# Substitutions in a nanobody against an Aeromonadales DUF2750 protein

The target is a DUF2750 domain-containing protein from Aeromonadales: MAKLTEKEYEAIQSLNAEYRQAMFMRVAKEENGFYILADSEGPLILEDTEEDEDHNIFSILPVWSHEELAAGYAEKNSMEGFKPQFVTTQVWNEKWVPAFREQQNVLIGFMPISDKDFSVESPIEF

The starting nanobody, numbered sequentially along its chain: QVQLVESGGGMVQPGGSLRLSCAASGFLIRVYAMSWVRRAPGKGPEWVSYIGSFGGRTIYADSVKGRFTISRDNAKNTLYLQMNSLKPEDTALYYCARHDRLNKNAIAYWGQGTQVTVSS

All structures here are computed models, so every effect on binding is a prediction rather than a measurement.

1. What does Ala33Gly, in the binder's CDR1, do? It is predicted to be neutral, and the starting design remains the parent. Ala33 has no consistent contact with the target, and Gly33 only grazes target Glu47, so the missing methyl group seems to matter little. Binder Arg57 also loses a hydrogen bond to the backbone of target Asn56, at no evident cost.

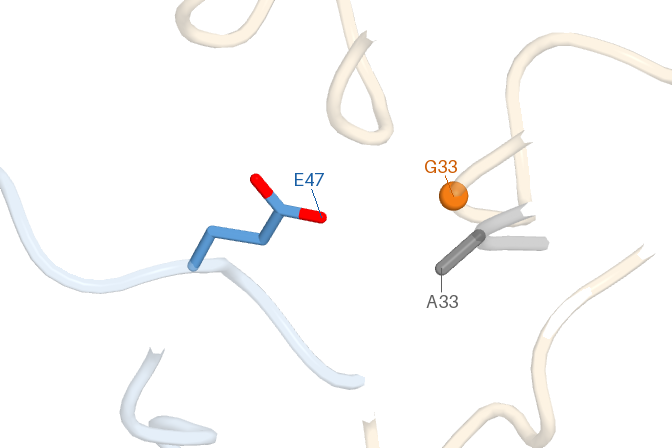
Ala33Gly beside target Glu47, with the old side chain in gray, the new one in orange and the target's residues in blue. In every panel, a dashed line is a polar contact in that particular model; a bond that most other predictions lack is treated as absent in the text.

2. What happens with Ala33Gly/Gly52Ile/Arg57Lys/Asn105Leu, which spans all three CDRs? This variant ranks higher and becomes the parent. In CDR2, Ile52 rests against target Glu47, which glycine hardly reached. Lys57 trades arginine's hydrogen bonds to the backbone of target Glu50 and Asn56 for a salt bridge with Asp48 and packing against Asp48 and Thr49. Binder position 105 makes no lasting contact either way, and binder Arg101 loses its salt bridge to target Glu41. The CDR2 contacts are a plausible source of the gain, but neither substitution is isolated here.

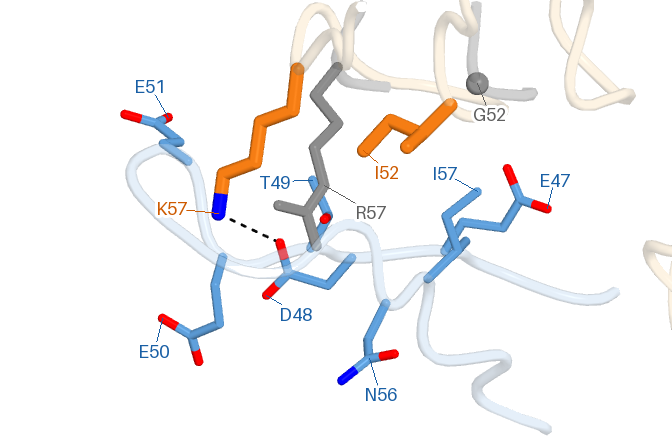
Arg57Lys and Gly52Ile, with target residues Glu47 through Glu51, Asn56 and Ile57.

3. How does Gly33His/Tyr50Leu/Lys57Gln/Ile59Ser, in CDR1 and CDR2, fare? It ranks far lower and is dropped. In the parent, Tyr50 hydrogen-bonds to target Glu47, Lys57 pairs with target Asp48, and Ile59 lies against target His55 and Ile57. The variant gives up a hydroxyl, a positive charge and nonpolar surface all at once. It cannot be placed reliably on the target, so which loss matters most is unknown.

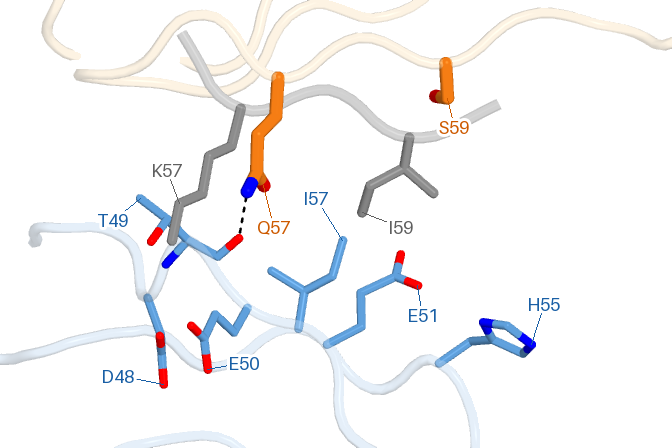
Lys57Gln and Ile59Ser, with target residues including Asp48, Thr49, His55 and Ile57.

4. What about Ile52Val/Ser53Lys/Phe54Met/Arg101Lys, across CDR2 and CDR3? The set is predicted to be strongly deleterious, and the parent stays. Without a trustworthy model of this complex, we can only see what is put at risk. The parent's Phe54 sits against target Leu44, Leu46 and Met79, while Arg101 pairs with target Asp39 and hydrogen-bonds to the backbone of Gly42 and Pro43. Lysine keeps arginine's charge but lacks its broad array of hydrogen-bond donors. Still, any of the substitutions could be responsible.

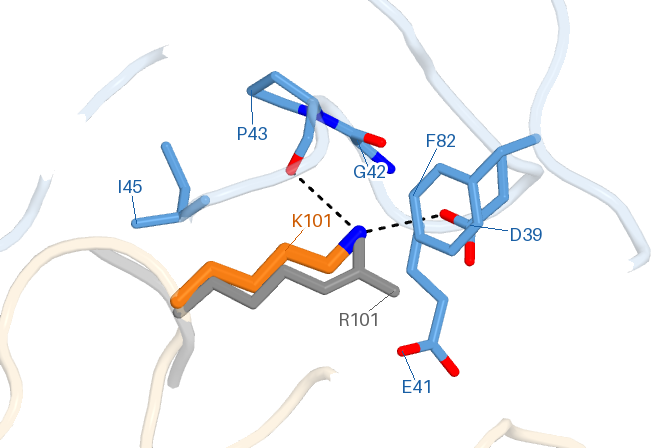
Arg101Lys among target Asp39, Glu41, Gly42, Pro43, Ile45 and Phe82.

5. What does Ser53Lys do by itself? It ranks far lower than the parent and is discarded. Ser53, in CDR2, nestles against target Glu47 and hydrogen-bonds to the backbone of Ile45, whereas the lysine variant has no dependable binding arrangement. A long, charged side chain probably fits poorly so near the target's main chain, even beside an acid. This substitution alone could account for the previous result.

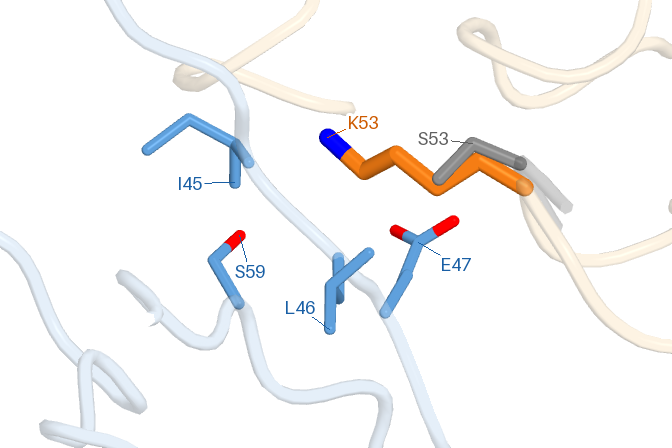
Ser53Lys with target Ile45, Leu46, Glu47 and Ser59.

6. Where does the CDR2 pair Tyr50Phe/Ile59Asn land? It ranks much lower, leaving the parent in place. Phe50 still touches target Ile57 but, lacking a hydroxyl, loses the hydrogen bond to Glu47. Asn59 exchanges isoleucine's packing against target His55 and Ile57 for hydrogen bonds to the backbone of Glu50 and Glu53. The new polar contacts apparently do not repay what is lost, though the cost cannot be divided between the two substitutions.

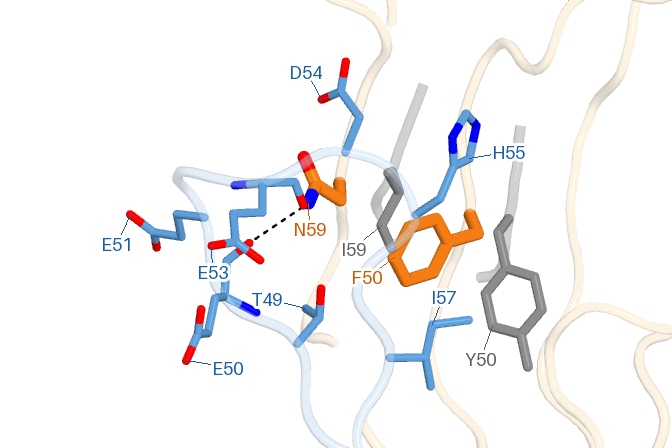
Ile59Asn and Tyr50Phe, with target residues including Glu50, Glu53, His55 and Ile57.

7. Does Val31Met, in CDR1, change the ranking? It ranks about the same, so valine stays. Val31 leans on target Phe82, and methionine keeps that contact while also reaching Met79. Binder Ser53 gains a hydrogen bond to target Glu47 as well. Either nonpolar side chain seems adequate, and added contacts need not mean stronger predicted binding.

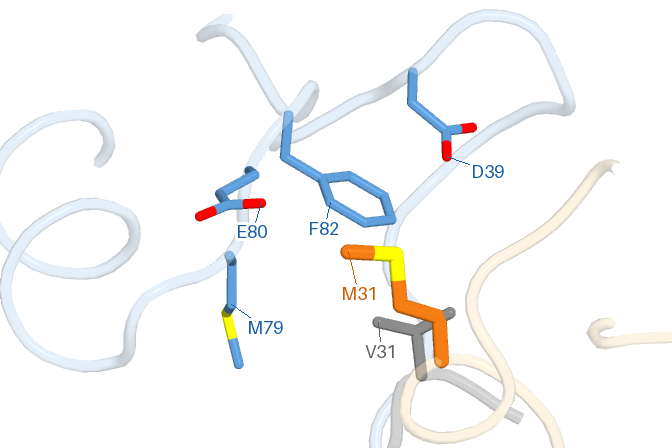
Val31Met near target Asp39, Met79, Glu80 and Phe82.

8. What follows from Ser53Asn/Lys104Pro, in CDR2 and CDR3? The pair is predicted to be beneficial and is carried forward. Asn53 keeps serine's contacts and adds a hydrogen bond to the backbone of target Glu47, as suits a short amide beside a strand. Pro104 gives up lysine's salt bridge with target Glu47 and hydrogen bond to Ser59, and settles against target Ile57. Meanwhile, the backbone of binder Leu102 gains a hydrogen bond to target Ser59. Proline may also steady the loop, but the credit belongs to the pair.

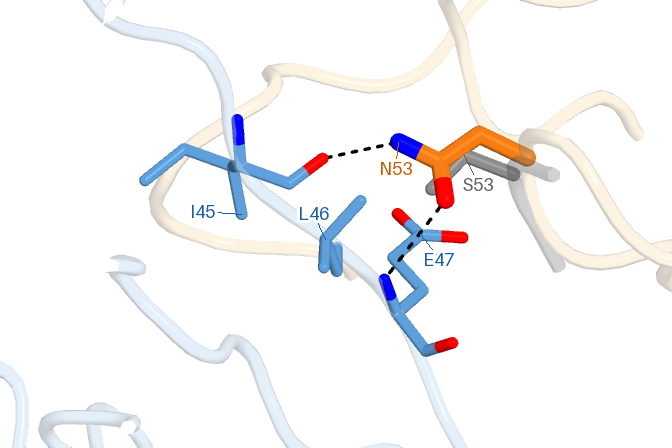
Ser53Asn alongside target Ile45, Leu46 and Glu47.

9. What is the effect of Gly55Asn, in CDR2? The variant ranks higher and takes over as parent. Gly55 has no stable contact with the target, whereas Asn55 donates a hydrogen bond to target Asp48. Binder Ile52 now also reaches target Asp48 and Ile57, and binder Arg101 lies against target Glu41. With only one substitution, the gain can be assigned to Asn55, probably through both its own bond and the closer fit around it.

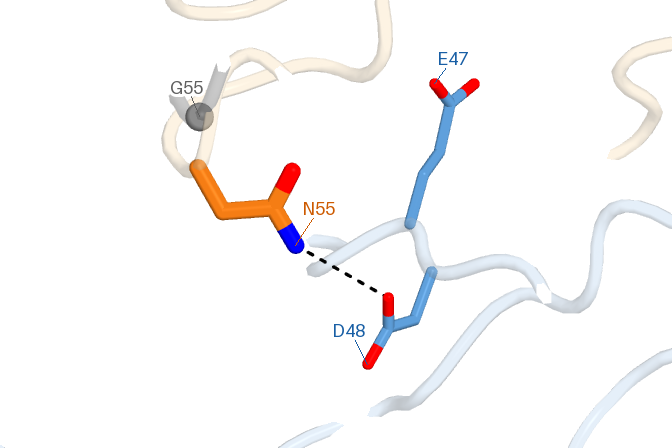
Gly55Asn with target Glu47 and Asp48.

10. How does Val31Lys/Asn53Leu, in CDR1 and CDR2, compare? It ranks far lower and is set aside. Lys31 puts a charge where valine met the ring of target Phe82, and the side chain of Leu53 cannot replace asparagine's hydrogen bonds to the target backbone at Ile45 and Glu47. Either mismatch could matter, but the modelled complex is too uncertain to tell.

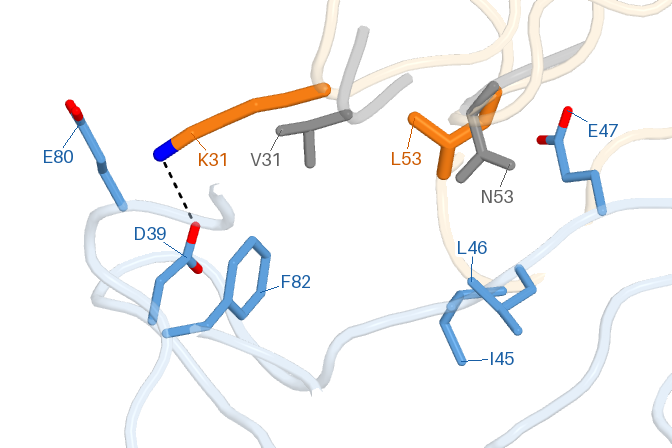
Asn53Leu and Val31Lys, with target residues including Ile45, Glu47 and Phe82.

11. What comes of Gly33His/Asn53Lys, in the same two loops? The prediction is strongly deleterious, and the parent is unchanged. His33 and Lys53 both press against target Glu47. Lys53 still bonds to the backbone of target Ile45, but asparagine's hydrogen bonds with Glu47 disappear, and binder Tyr50 loses its hold on that residue too. Binder Asn55 does gain a bond to it. The larger side chains seem to disturb the network around Glu47, which agrees with Ser53Lys and leaves histidine's share unclear.

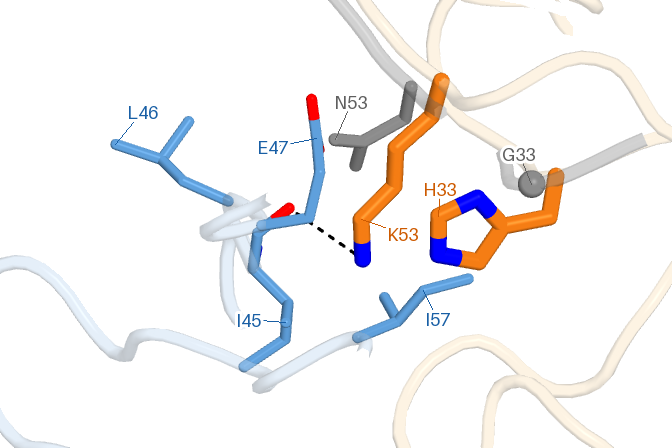
Asn53Lys and Gly33His beside target Ile45, Leu46, Glu47 and Ile57.

12. And Ile52Gly/Asn53Gly/Pro104Arg/Ile107Val, in CDR2 and CDR3? This variant ranks much lower and is not kept. The glycines remove most of the packing along target Glu47 to Thr49, together with the side-chain hydrogen bonds to the target backbone. Arg104 forms a salt bridge with target Glu47, and binder position 107 stays out of regular contact. Binder Asn55 and Leu102 also lose their bonds to target Asp48 and Ser59, respectively. A new charge pair evidently does not rescue this combination.

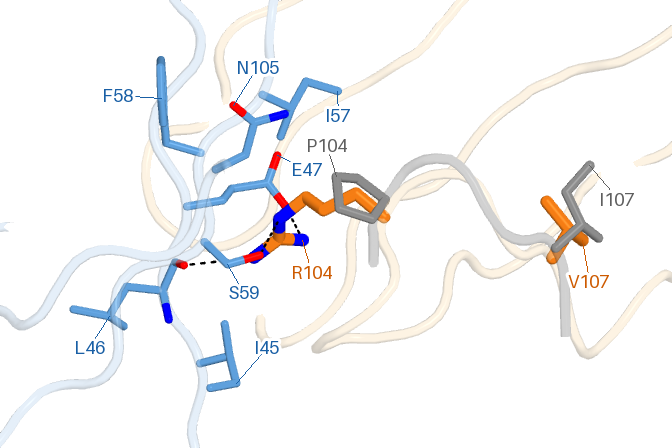
Pro104Arg and Ile107Val, with target residues including Glu47, Ile57, Ser59 and Asn105.

13. What does Ile52Gly do alone? It is predicted to be strongly deleterious, so isoleucine remains. Ile52 spans target Glu47, Asp48, Thr49 and Ile57, while glycine merely brushes Glu47. The effect spreads within the binder: Tyr50 loses its packing against target Glu47, Asn53 its main-chain bond to that residue, and Arg30 its bond to the backbone of target Ser78. New CDR1 contacts with target Leu44 and Met79 do not compensate. Bulk at position 52 probably helps seat the neighbouring residues.

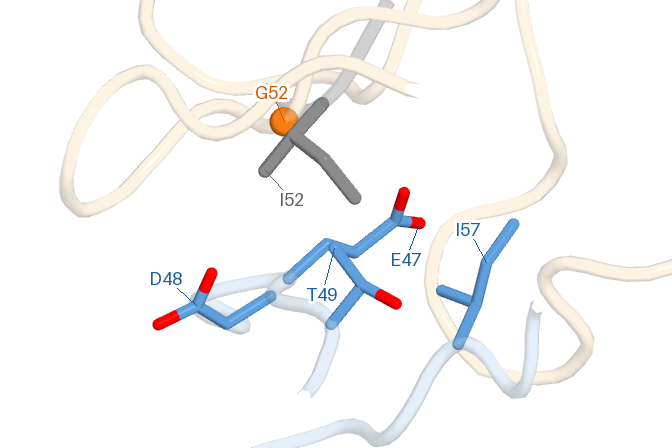
Ile52Gly facing target Glu47, Asp48, Thr49 and Ile57.

14. What if the substitution is Ile52Leu? The predicted effect is neutral, and the parent is retained. Leucine covers the same target residues as isoleucine. Elsewhere, binder Asn55 gains a bond to the backbone of target Glu47, and binder Ile59 parts from target Thr49. The site appears to need nonpolar bulk of about this size, with little regard for where the side chain branches.

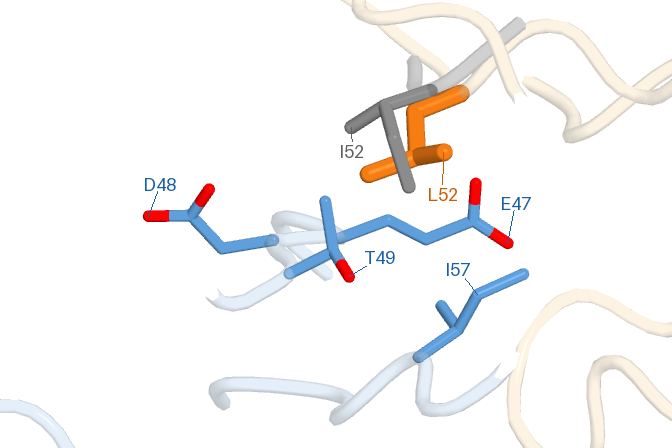
Ile52Leu facing target Glu47, Asp48, Thr49 and Ile57.

15. Where does Tyr50Leu/Arg98Asn/Arg101Tyr/Pro104Gly, mostly in CDR3, rank? It ranks far lower, and none of it is carried forward. The parent's Arg98 and Arg101 form salt bridges with target Glu41 and Asp39, and both charges are removed. So are the Tyr50 hydroxyl that bonds to target Glu47 and the proline ring that meets target Ile57. No reliable placement on the target emerges, so these remain possible causes only.

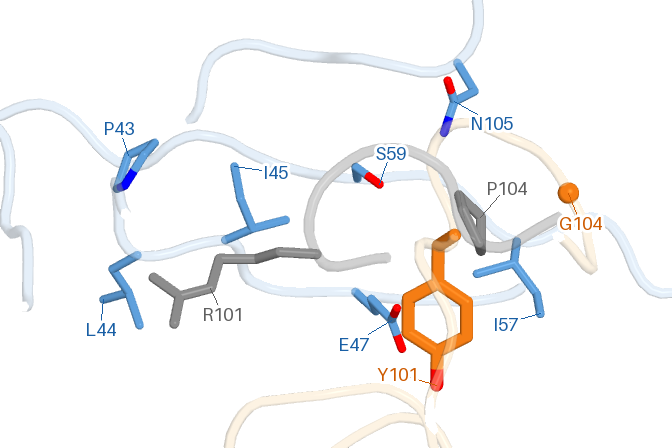
Arg101Tyr and Pro104Gly, with the variant laid onto the parent's pose near target residues including Pro43, Ile45, Glu47 and Ile57.

16. How does Ile52Lys, in CDR2, turn out? It is predicted to be strongly deleterious, and the parent stands. Lys52 still touches target Glu47 and Ile57, forms a salt bridge with Asp48, and bonds to the backbone of Asp48 and Glu50. However, isoleucine's packing against Asp48 and Thr49 is gone. Binder Lys57 loses its own salt bridge to Asp48, and binder Asn55 shifts from that side chain to the target backbone. Lysine seems to compete for an acid that already has partners, and partly burying its charge may add a cost.

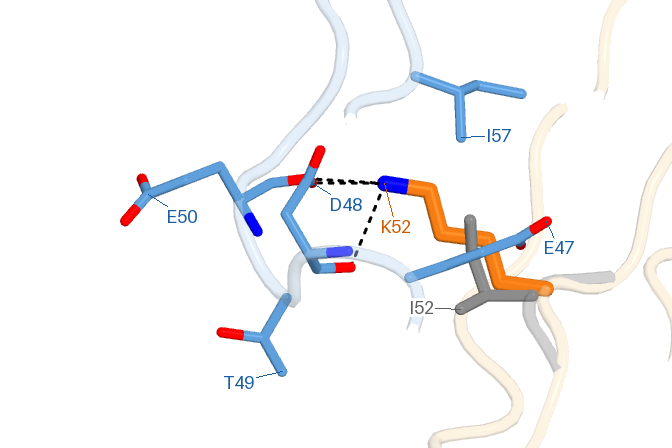
Ile52Lys with target Glu47 through Glu50 and Ile57.

The best design overall is variant 9, which ranks far higher than the start and has a confidently predicted interface. It carries Ala33Gly/Gly52Ile/Ser53Asn/Gly55Asn/Arg57Lys/Lys104Pro/Asn105Leu.

Its sequence is: QVQLVESGGGMVQPGGSLRLSCAASGFLIRVYGMSWVRRAPGKGPEWVSYIINFNGKTIYADSVKGRFTISRDNAKNTLYLQMNSLKPEDTALYYCARHDRLNPLAIAYWGQGTQVTVSS

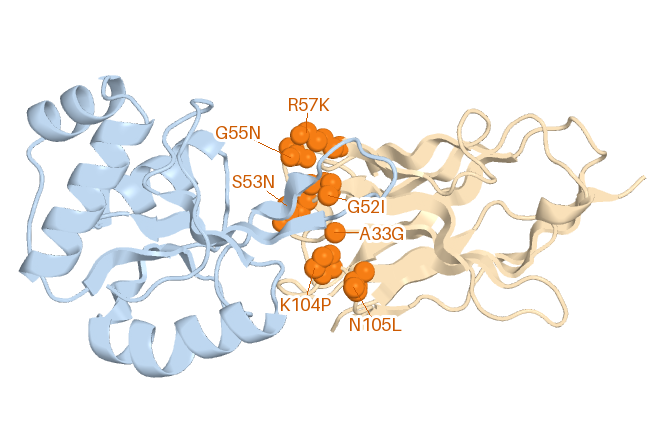
The whole final complex, with the target in pale blue, the binder in pale orange and the side chains that differ from the start as orange spheres.

What, then, does this target want from a binder? The predictions favor a CDR2 fitted closely to target residues Ile45 through Thr49 and nearby Ile57. The clearest evidence supports isoleucine or leucine at binder position 52 and asparagine at 55, with a short polar side chain at 53. Around them, Tyr50 offers a hydroxyl to target Glu47, Lys57 pairs with target Asp48, and Phe54 and Ile59 cover nonpolar surface.

In the modelled CDR3, Arg98 and Arg101 meet target Glu41 and Asp39, Leu102 lies among target Ile45, Phe100, Gln103 and Val106, and Pro104 touches target Ile57, although none of these is tested alone. In CDR1, Arg30 and Tyr32 supply hydrogen bonds, and either valine or methionine at 31 suits target Phe82.

The predictions disfavor glycine or lysine at 52, lysine at 53, and combinations that strip away Tyr50, Ile59 or the CDR3 arginines. Although the site is acidic, they favor close packing and well-placed hydrogen bonds over additional positive charge.